The target was a Rieske domain-containing protein from unclassified Acidimicrobiaceae.

Target sequence: MAIANQQSGPNPSKEWELLCGVSELENMEATRIEIDDLKLSVSKIDESIYVVSDMCTHANYSLSDGPLHAENLTIECWKHGAQFCLSTGAALTLPATRPLDTFPTEVHGENVYIYLPRKGNNE

Starting nanobody, numbered sequentially along the chain: QVQLQESGGGLVQAGGSLRLSCTTSGRISSNAVLSWFRQAPGEEREFVGAIILSDGSTDYADSVKGRFTISRDNAKNTFYLQMNSLKTEDTAVYYCAASNIRSQYKGKHMLYWGQGTQVTVSS

Predicted starting complex, target first:
Amino acid sequence: MAIANQQSGPNPSKEWELLCGVSELENMEATRIEIDDLKLSVSKIDESIYVVSDMCTHANYSLSDGPLHAENLTIECWKHGAQFCLSTGAALTLPATRPLDTFPTEVHGENVYIYLPRKGNNE
Amino acid sequence: QVQLQESGGGLVQAGGSLRLSCTTSGRISSNAVLSWFRQAPGEEREFVGAIILSDGSTDYADSVKGRFTISRDNAKNTFYLQMNSLKTEDTAVYYCAASNIRSQYKGKHMLYWGQGTQVTVSS
């Protein structure tokens, strides 16, 4: 869960990176962001920001093209209807069975920061 | 943190040419969008053109199409605005900007901004 904090931002010496500005995100809308070789889906639901892998684990479709369901905190693949929990990545409906990777976020001032794994493969 | 620095501004006669440079420092996504904006006195900042780093595609404001060209040195963290057939109405402070969100290339709320470089076109 992203938590708004002071203007200082997180410790910059590790894997925390500036992802986007809060004002660049539309409420109740998933936004595709690519950082190096990571394809991410960033969802803003009111004051909370969630980041998951953008590729549906059932098929290679962008989750950012599908709807968000605020009442359940899920994102749905537009092609086959698989739903995933935004906070845990869990695959909640068939046909998907494997979860999405999730990425911790923090909001500092007007900026969204994301925790990325060290260089190399992501978990 | 990413920083952007413009250079190459100056005074030029109408009909002349000028090349602006924007150098990026820090980690910028290879999939970032890099944009040029300009702001004349008493006017709102307006989009000039952009390049998407991942595929090299470009877009330009109608007012500069055919006269301005954006290019990038893939070996450097530098992109350029070549301005030809300059007109007095091209007089402005020119800003480079960047975002990790490709659709935001025209957005005035881009994540990173340079400090601007003055271009003055005399008649």

Every structure and binding effect here was inferred by computation, and none was observed in an experiment.

## Step 1: Three changes in CDR3

We began with Q104K/M110K/Y112I, which was predicted to be severely damaging. In the starting nanobody, Q104 rested against target E24, M110 grazed the same residue, and Y112 lay against target L18. The variant could not be placed reliably on the target, so we had no new contacts to inspect. Two lysines near a glutamate might sound attractive, but any benefit may have been outweighed by disturbed packing.

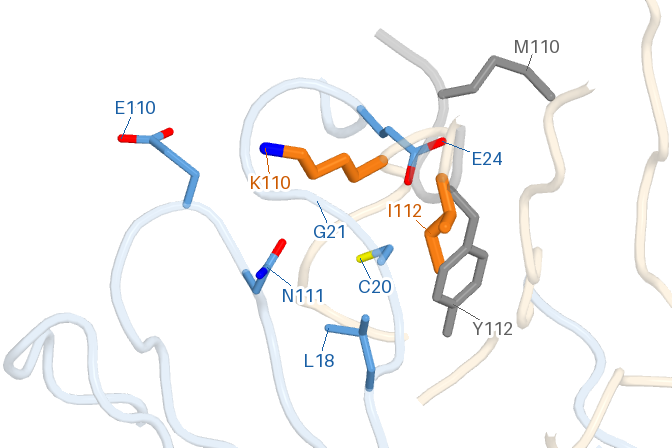
M110K and Y112I are overlaid on the earlier pose near target L18 and E24, with old side chains gray, new ones orange and target residues blue. Here and below, any dashes link polar atoms that lie close in one sampled model; the text counts only contacts that most of the models share.

## Step 2: Positions 33, 99 and 101

V33A/S99K/I101T was predicted to diminish binding sharply. Binder V33 had no lasting contact with the target, but S99 hydrogen-bonded to target E24, and I101 nestled among target E24, T31 and I33. No dependable pose emerged. Either the long lysine or the smaller, more polar threonine could have upset this patch.

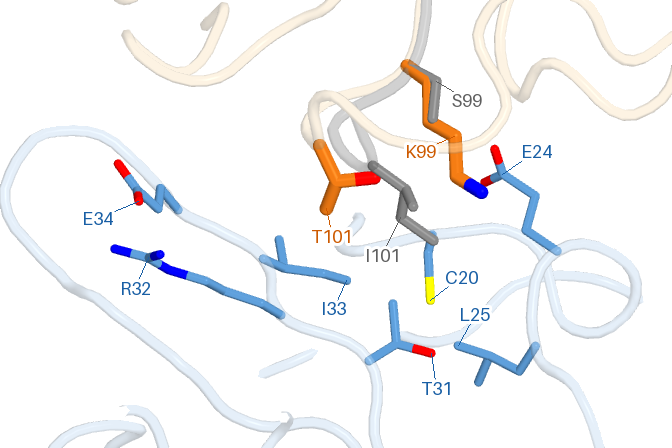
I101T and S99K are overlaid on the earlier pose beside target E24, T31 and I33.

## Step 3: Polar side chains in CDR3

Next came I101T/Q104H/H109N, predicted to be highly damaging. It altered the isoleucine again, along with binder Q104 and H109, which leaned on target E24 and S23 in a helix. With the resulting complex uncertain, we could not divide the blame.

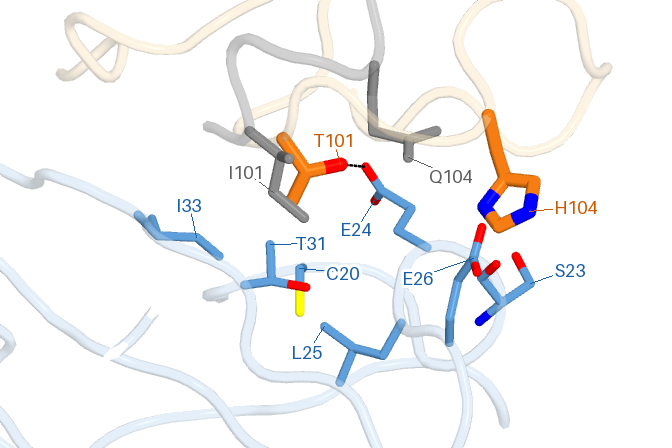
I101T and Q104H appear with target S23, E24, T31 and I33.

## Step 4: An arginine and a leucine

For R27E/L111H, the prediction was greatly diminished binding. Binder R27, in CDR1, had formed salt bridges with target E17 and D36, and a glutamate there would probably be repelled by both. Binder L111 had covered target L18 and C20, a nonpolar surface less suited to histidine. Both explanations remained inferences, since the variant had no trustworthy placement.

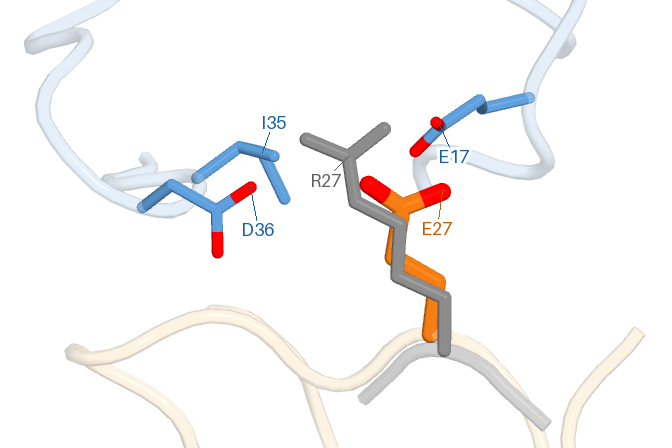
R27E is superimposed on the earlier pose near target E17, I35 and D36.

## Step 5: A glycine and two lysines

S29G/L111K/Y112K was predicted to be very damaging, and its pose was unresolved. Glycine removed the hydroxyl through which binder S29 bonded to the backbone of target E34. The lysines put charge where binder L111 and Y112 had shielded target L18, probably a poor exchange for hydrophobic contact.

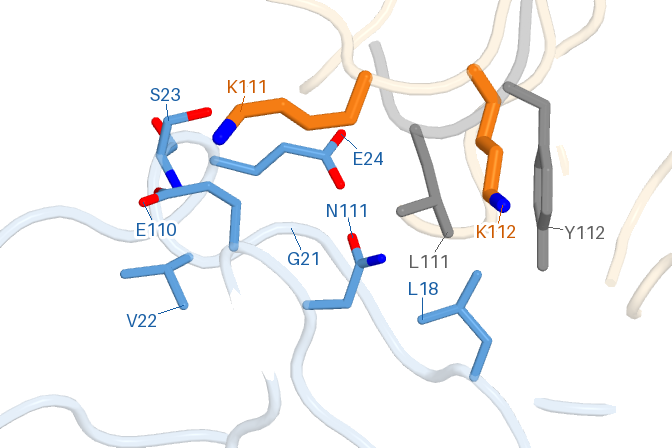
L111K and Y112K are laid over the earlier pose around target L18 and G21.

## Step 6: A shorter amide

Q104N, on its own, was predicted to boost binding. The binder's glutamine had simply rested against target E24, whereas asparagine formed a hydrogen bond with it. Notice that the chemical group stayed the same: removing one methylene apparently positioned the amide better. This design became the current lead.

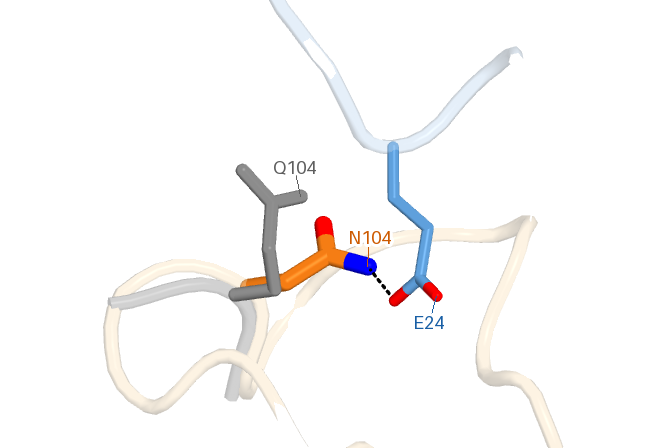
Q104N is shown beside target E24.

## Step 7: Two threonines and a lysine

Added to the current lead, I28T/I101T/S103K was predicted to be damaging. Yet it made attractive contacts. Binder T28 hydrogen-bonded with target D36, while K103 formed a salt bridge with target E29 and bonded to the backbone of E24.

Now consider the costs. Binder I101 had touched target C20, E24, T31 and I33, whereas threonine kept only the packing against I33 and a hydrogen bond to E24. Binder N104 also lost its bond to target E24, and binder S30 its backbone bond to target E34. The new polar contacts apparently did not repay these losses, and the variant was dropped.

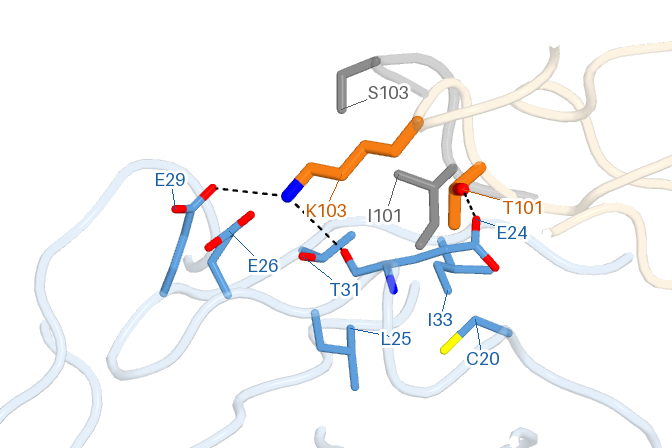
I101T and S103K are drawn with target C20, E24, E29, T31 and I33.

## Step 8: The threonine pair

I28T/I101T was predicted to diminish binding heavily relative to the current lead. This was the previous variant without K103, and now the complex could not be modelled with confidence. The comparison suggested that the lysine, perhaps through its bridge to target E29, had cushioned the loss of packing by binder I101.

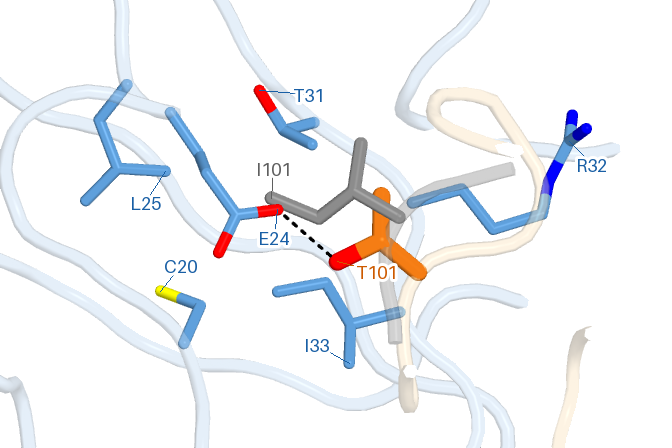
I101T is seen among target C20, E24, T31 and I33.

## Step 9: The pair plus an asparagine

The combination I28T/I101T/H109N was also predicted to be severely damaging. In the current lead, binder H109 only skimmed target S23 and E24. Replacing it did not restore a credible pose to the threonine pair, so we learned little about the asparagine itself.

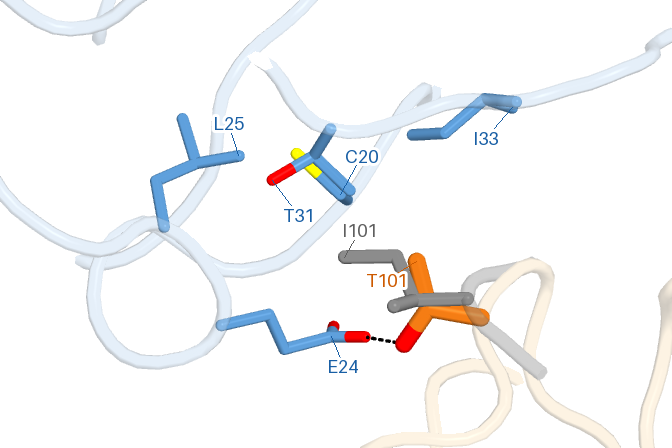
Target C20, E24, T31 and I33 surround I101T.

## Step 10: Phenylalanine and alanine

With R27F/S99A, predicted binding diminished steeply. Phenylalanine could not reproduce the arginine's salt bridges to target E17 and D36, and alanine lacked the serine hydroxyl that bonded to target E24. No reliable arrangement was found, plausibly because both loops had lost a polar anchor.

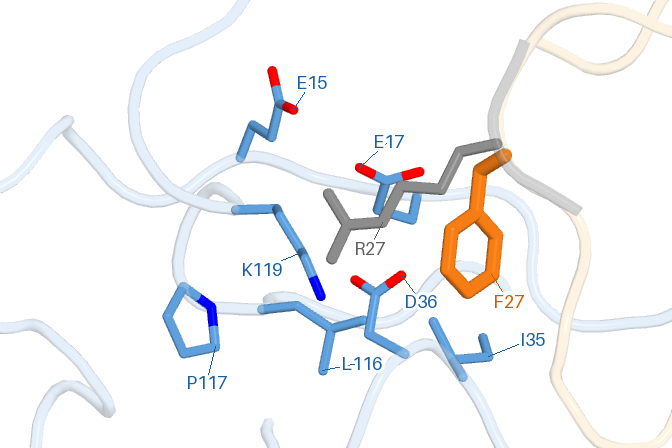
R27F is overlaid on the earlier pose near target E15, E17 and D36.

## Step 11: Hydroxyls in CDR1

R27S/S30T was predicted to be strongly damaging and left the pose in doubt. Binder S30 had bonded to target E34 backbone to backbone, which threonine could in principle still do. The likelier culprit was the short, neutral serine at binder position 27, unable to form salt bridges with target E17 and D36, though this step did not isolate it.

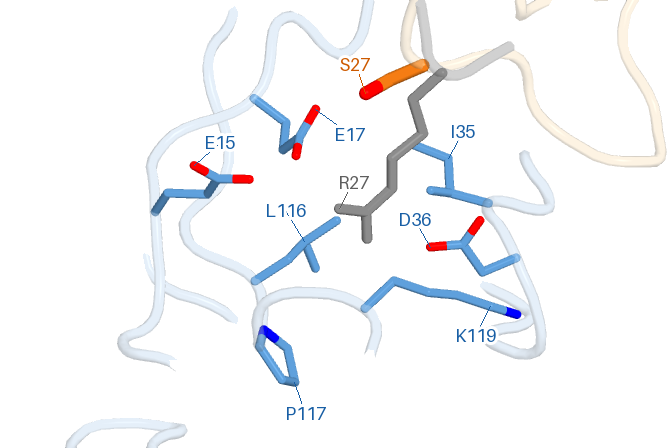
R27S is superimposed on the earlier pose beside target E17, I35 and D36.

## Step 12: Position 101 alone

I101T by itself was predicted to diminish binding drastically. Here we had a clean comparison, and this one change was enough to lose a convincing pose. Threonine is branched like isoleucine but smaller and polar, so the patch formed by target C20, E24, T31 and I33 probably needed the larger hydrocarbon surface.

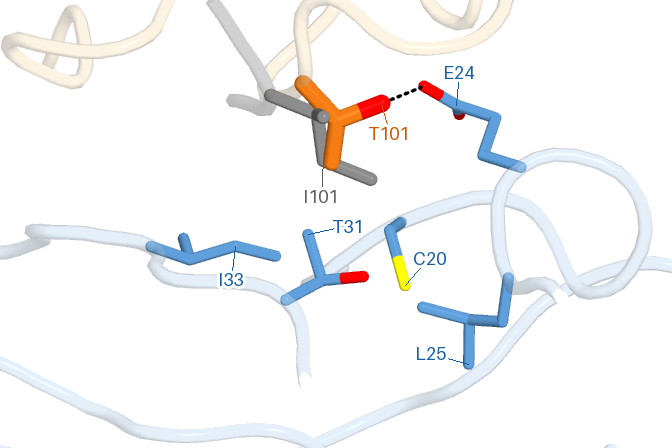
I101T is shown against target C20, E24, L25, T31 and I33.

## Step 13: Positions 28, 31 and 103

I28T/N31T/S103K was predicted to be advantageous. Binder S103 had made no persistent contact, but lysine reached target E29 to form a salt bridge, this time with I101 intact. Neither new threonine held on to the target. CDR1 gave up contacts with target E34 from positions 29, 30 and 31, while binder S30 settled against target I35.

The salt bridge was the most plausible benefit, consistent with steps 7 and 8, although the threonines may have contributed. All three changes joined Q104N in the current lead.

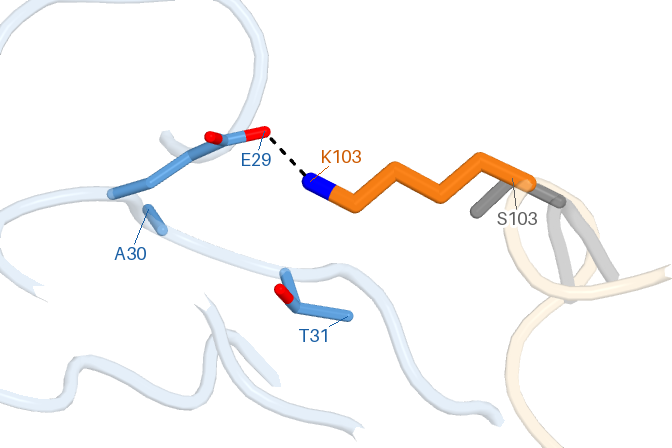
S103K appears with target E29, A30 and T31.

## Step 14: Tyrosine, proline and aspartate

R27Y/S99P/N104D was predicted to be deeply damaging, with no well-defined complex. Tyrosine removed the charge facing target E17 and D36. Proline removed the hydroxyl bonded to target E24 and constrained the loop. Aspartate put negative charge near that same glutamate, whose backbone had bonded to binder N104. Any of these could have mattered.

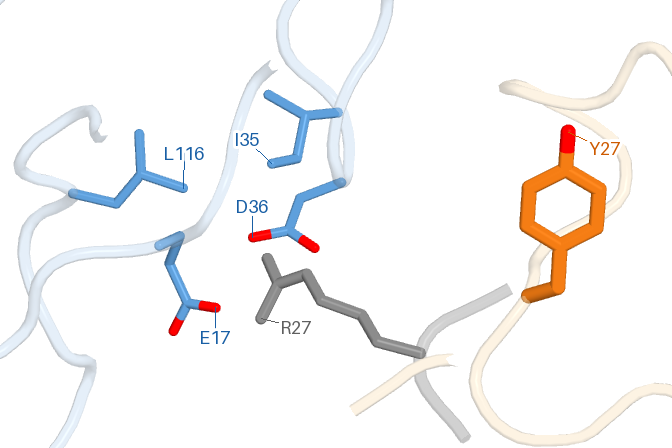
R27Y is laid over the earlier pose near target E17, I35 and D36.

## Step 15: Neighbors in CDR3

Then came K103N/N104Y, predicted to diminish binding greatly. The binder lost the charge that paired with target E29, and a bulky ring replaced the small amide bonded to the backbone of target E24. The variant's position was too uncertain to tell us whether lost bonds or crowding mattered more.

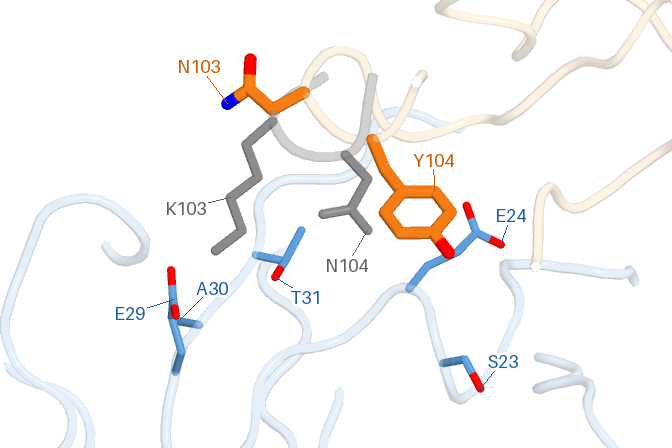
K103N and N104Y are drawn with target S23, E24 and E29.

## Step 16: Serine to asparagine

The single change S99N was predicted to be highly damaging. Asparagine still hydrogen-bonded to target E24, although binder H109 lost its contact with target S23. The contacts did not really explain so large a penalty; perhaps the bigger side chain strained the loop.

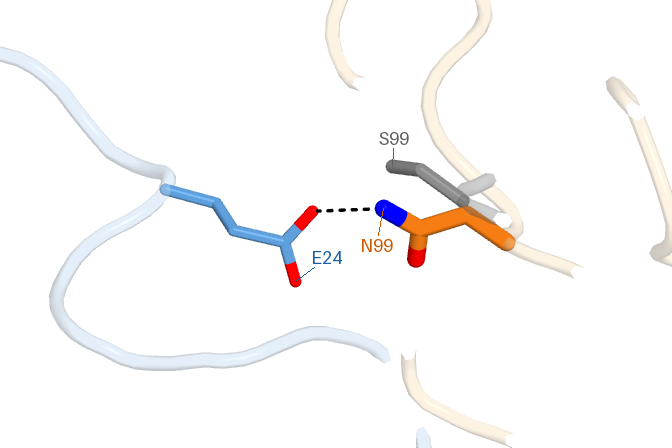
S99N is shown next to target E24.

## Step 17: Positions 34 and 109

L34V/H109N was predicted to boost binding. Where histidine had leaned on target S23, asparagine made a hydrogen bond to its backbone, and binder S29 also gained a bond to target D36. Binder position 34 had no regular target contact before or after, though valine might have acted through the nanobody's own packing. The credit could not be separated, and both changes entered the current lead.

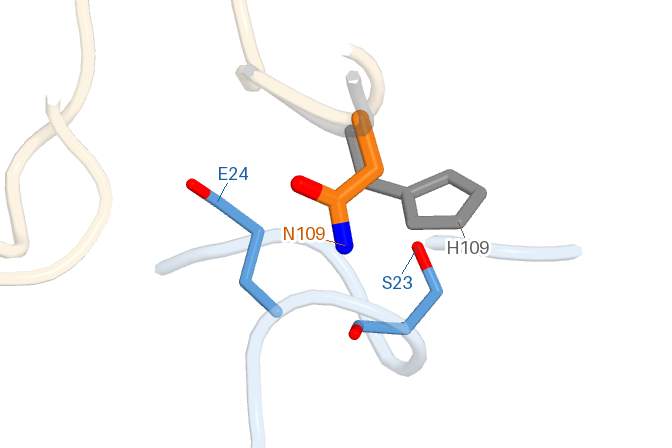
H109N appears beside target S23 and E24.

## Step 18: Position 99 in a new background

S99N, repeated on the current lead, was again predicted to diminish binding sharply. The bond to target E24 survived, and binder R27 even gained a salt bridge with target E15, but binder N109 lost its bond to target S23. Both times, then, asparagine at 99 had cost position 109 its contact, hinting that it displaced the neighboring part of CDR3.

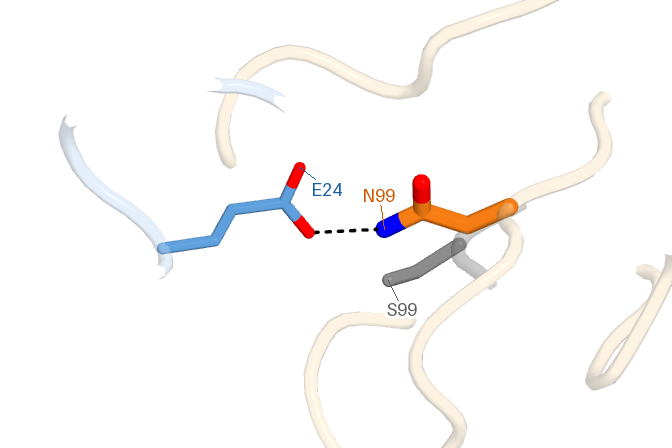
S99N is drawn with target E24.

## What the predictions favored

The best design came from step 17. It carried I28T/N31T/L34V/S103K/Q104N/H109N, had a confidently modelled interface, and was predicted to bind far better than the starting nanobody.

Final sequence: QVQLQESGGGLVQAGGSLRLSCTTSGRTSSTAVVSWFRQAPGEEREFVGAIILSDGSTDYADSVKGRFTISRDNAKNTFYLQMNSLKTEDTAVYYCAASNIRKNYKGKNMLYWGQGTQVTVSS

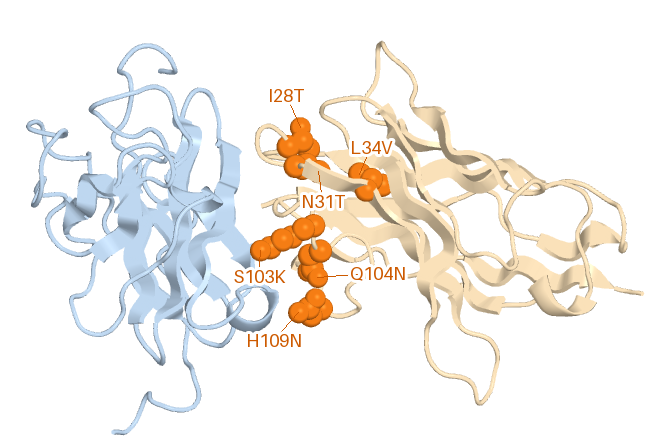
The whole final complex shows the target in pale blue and the binder in pale orange, with side chains that differ from the start as orange spheres.

So what did this target want? The predictions favored hydrophobic contacts flanked by partners for its acidic residues. The clearest case was binder I101, against target E24, T31 and I33. Binder L111 and Y112 covered target L18, and binder R27 supplied positive charge to target E17 and D36. Every variant replacing one of those three fared badly, though always with other changes present.

Around target S23 and E24, the predictions preferred compact hydrogen-bonding side chains on the binder: serine at 99, asparagine at 104 and, less certainly, asparagine at 109. Lysine at 103 offered a partner for target E29. Binder N100 bonded to the backbone of target L19, but was never varied.

The predictions argued against threonine at 101, larger side chains at 99, and combinations that removed the charge at 27 or put charge over target L18. Above all, they favored adding polar contacts while keeping the existing hydrophobic packing intact.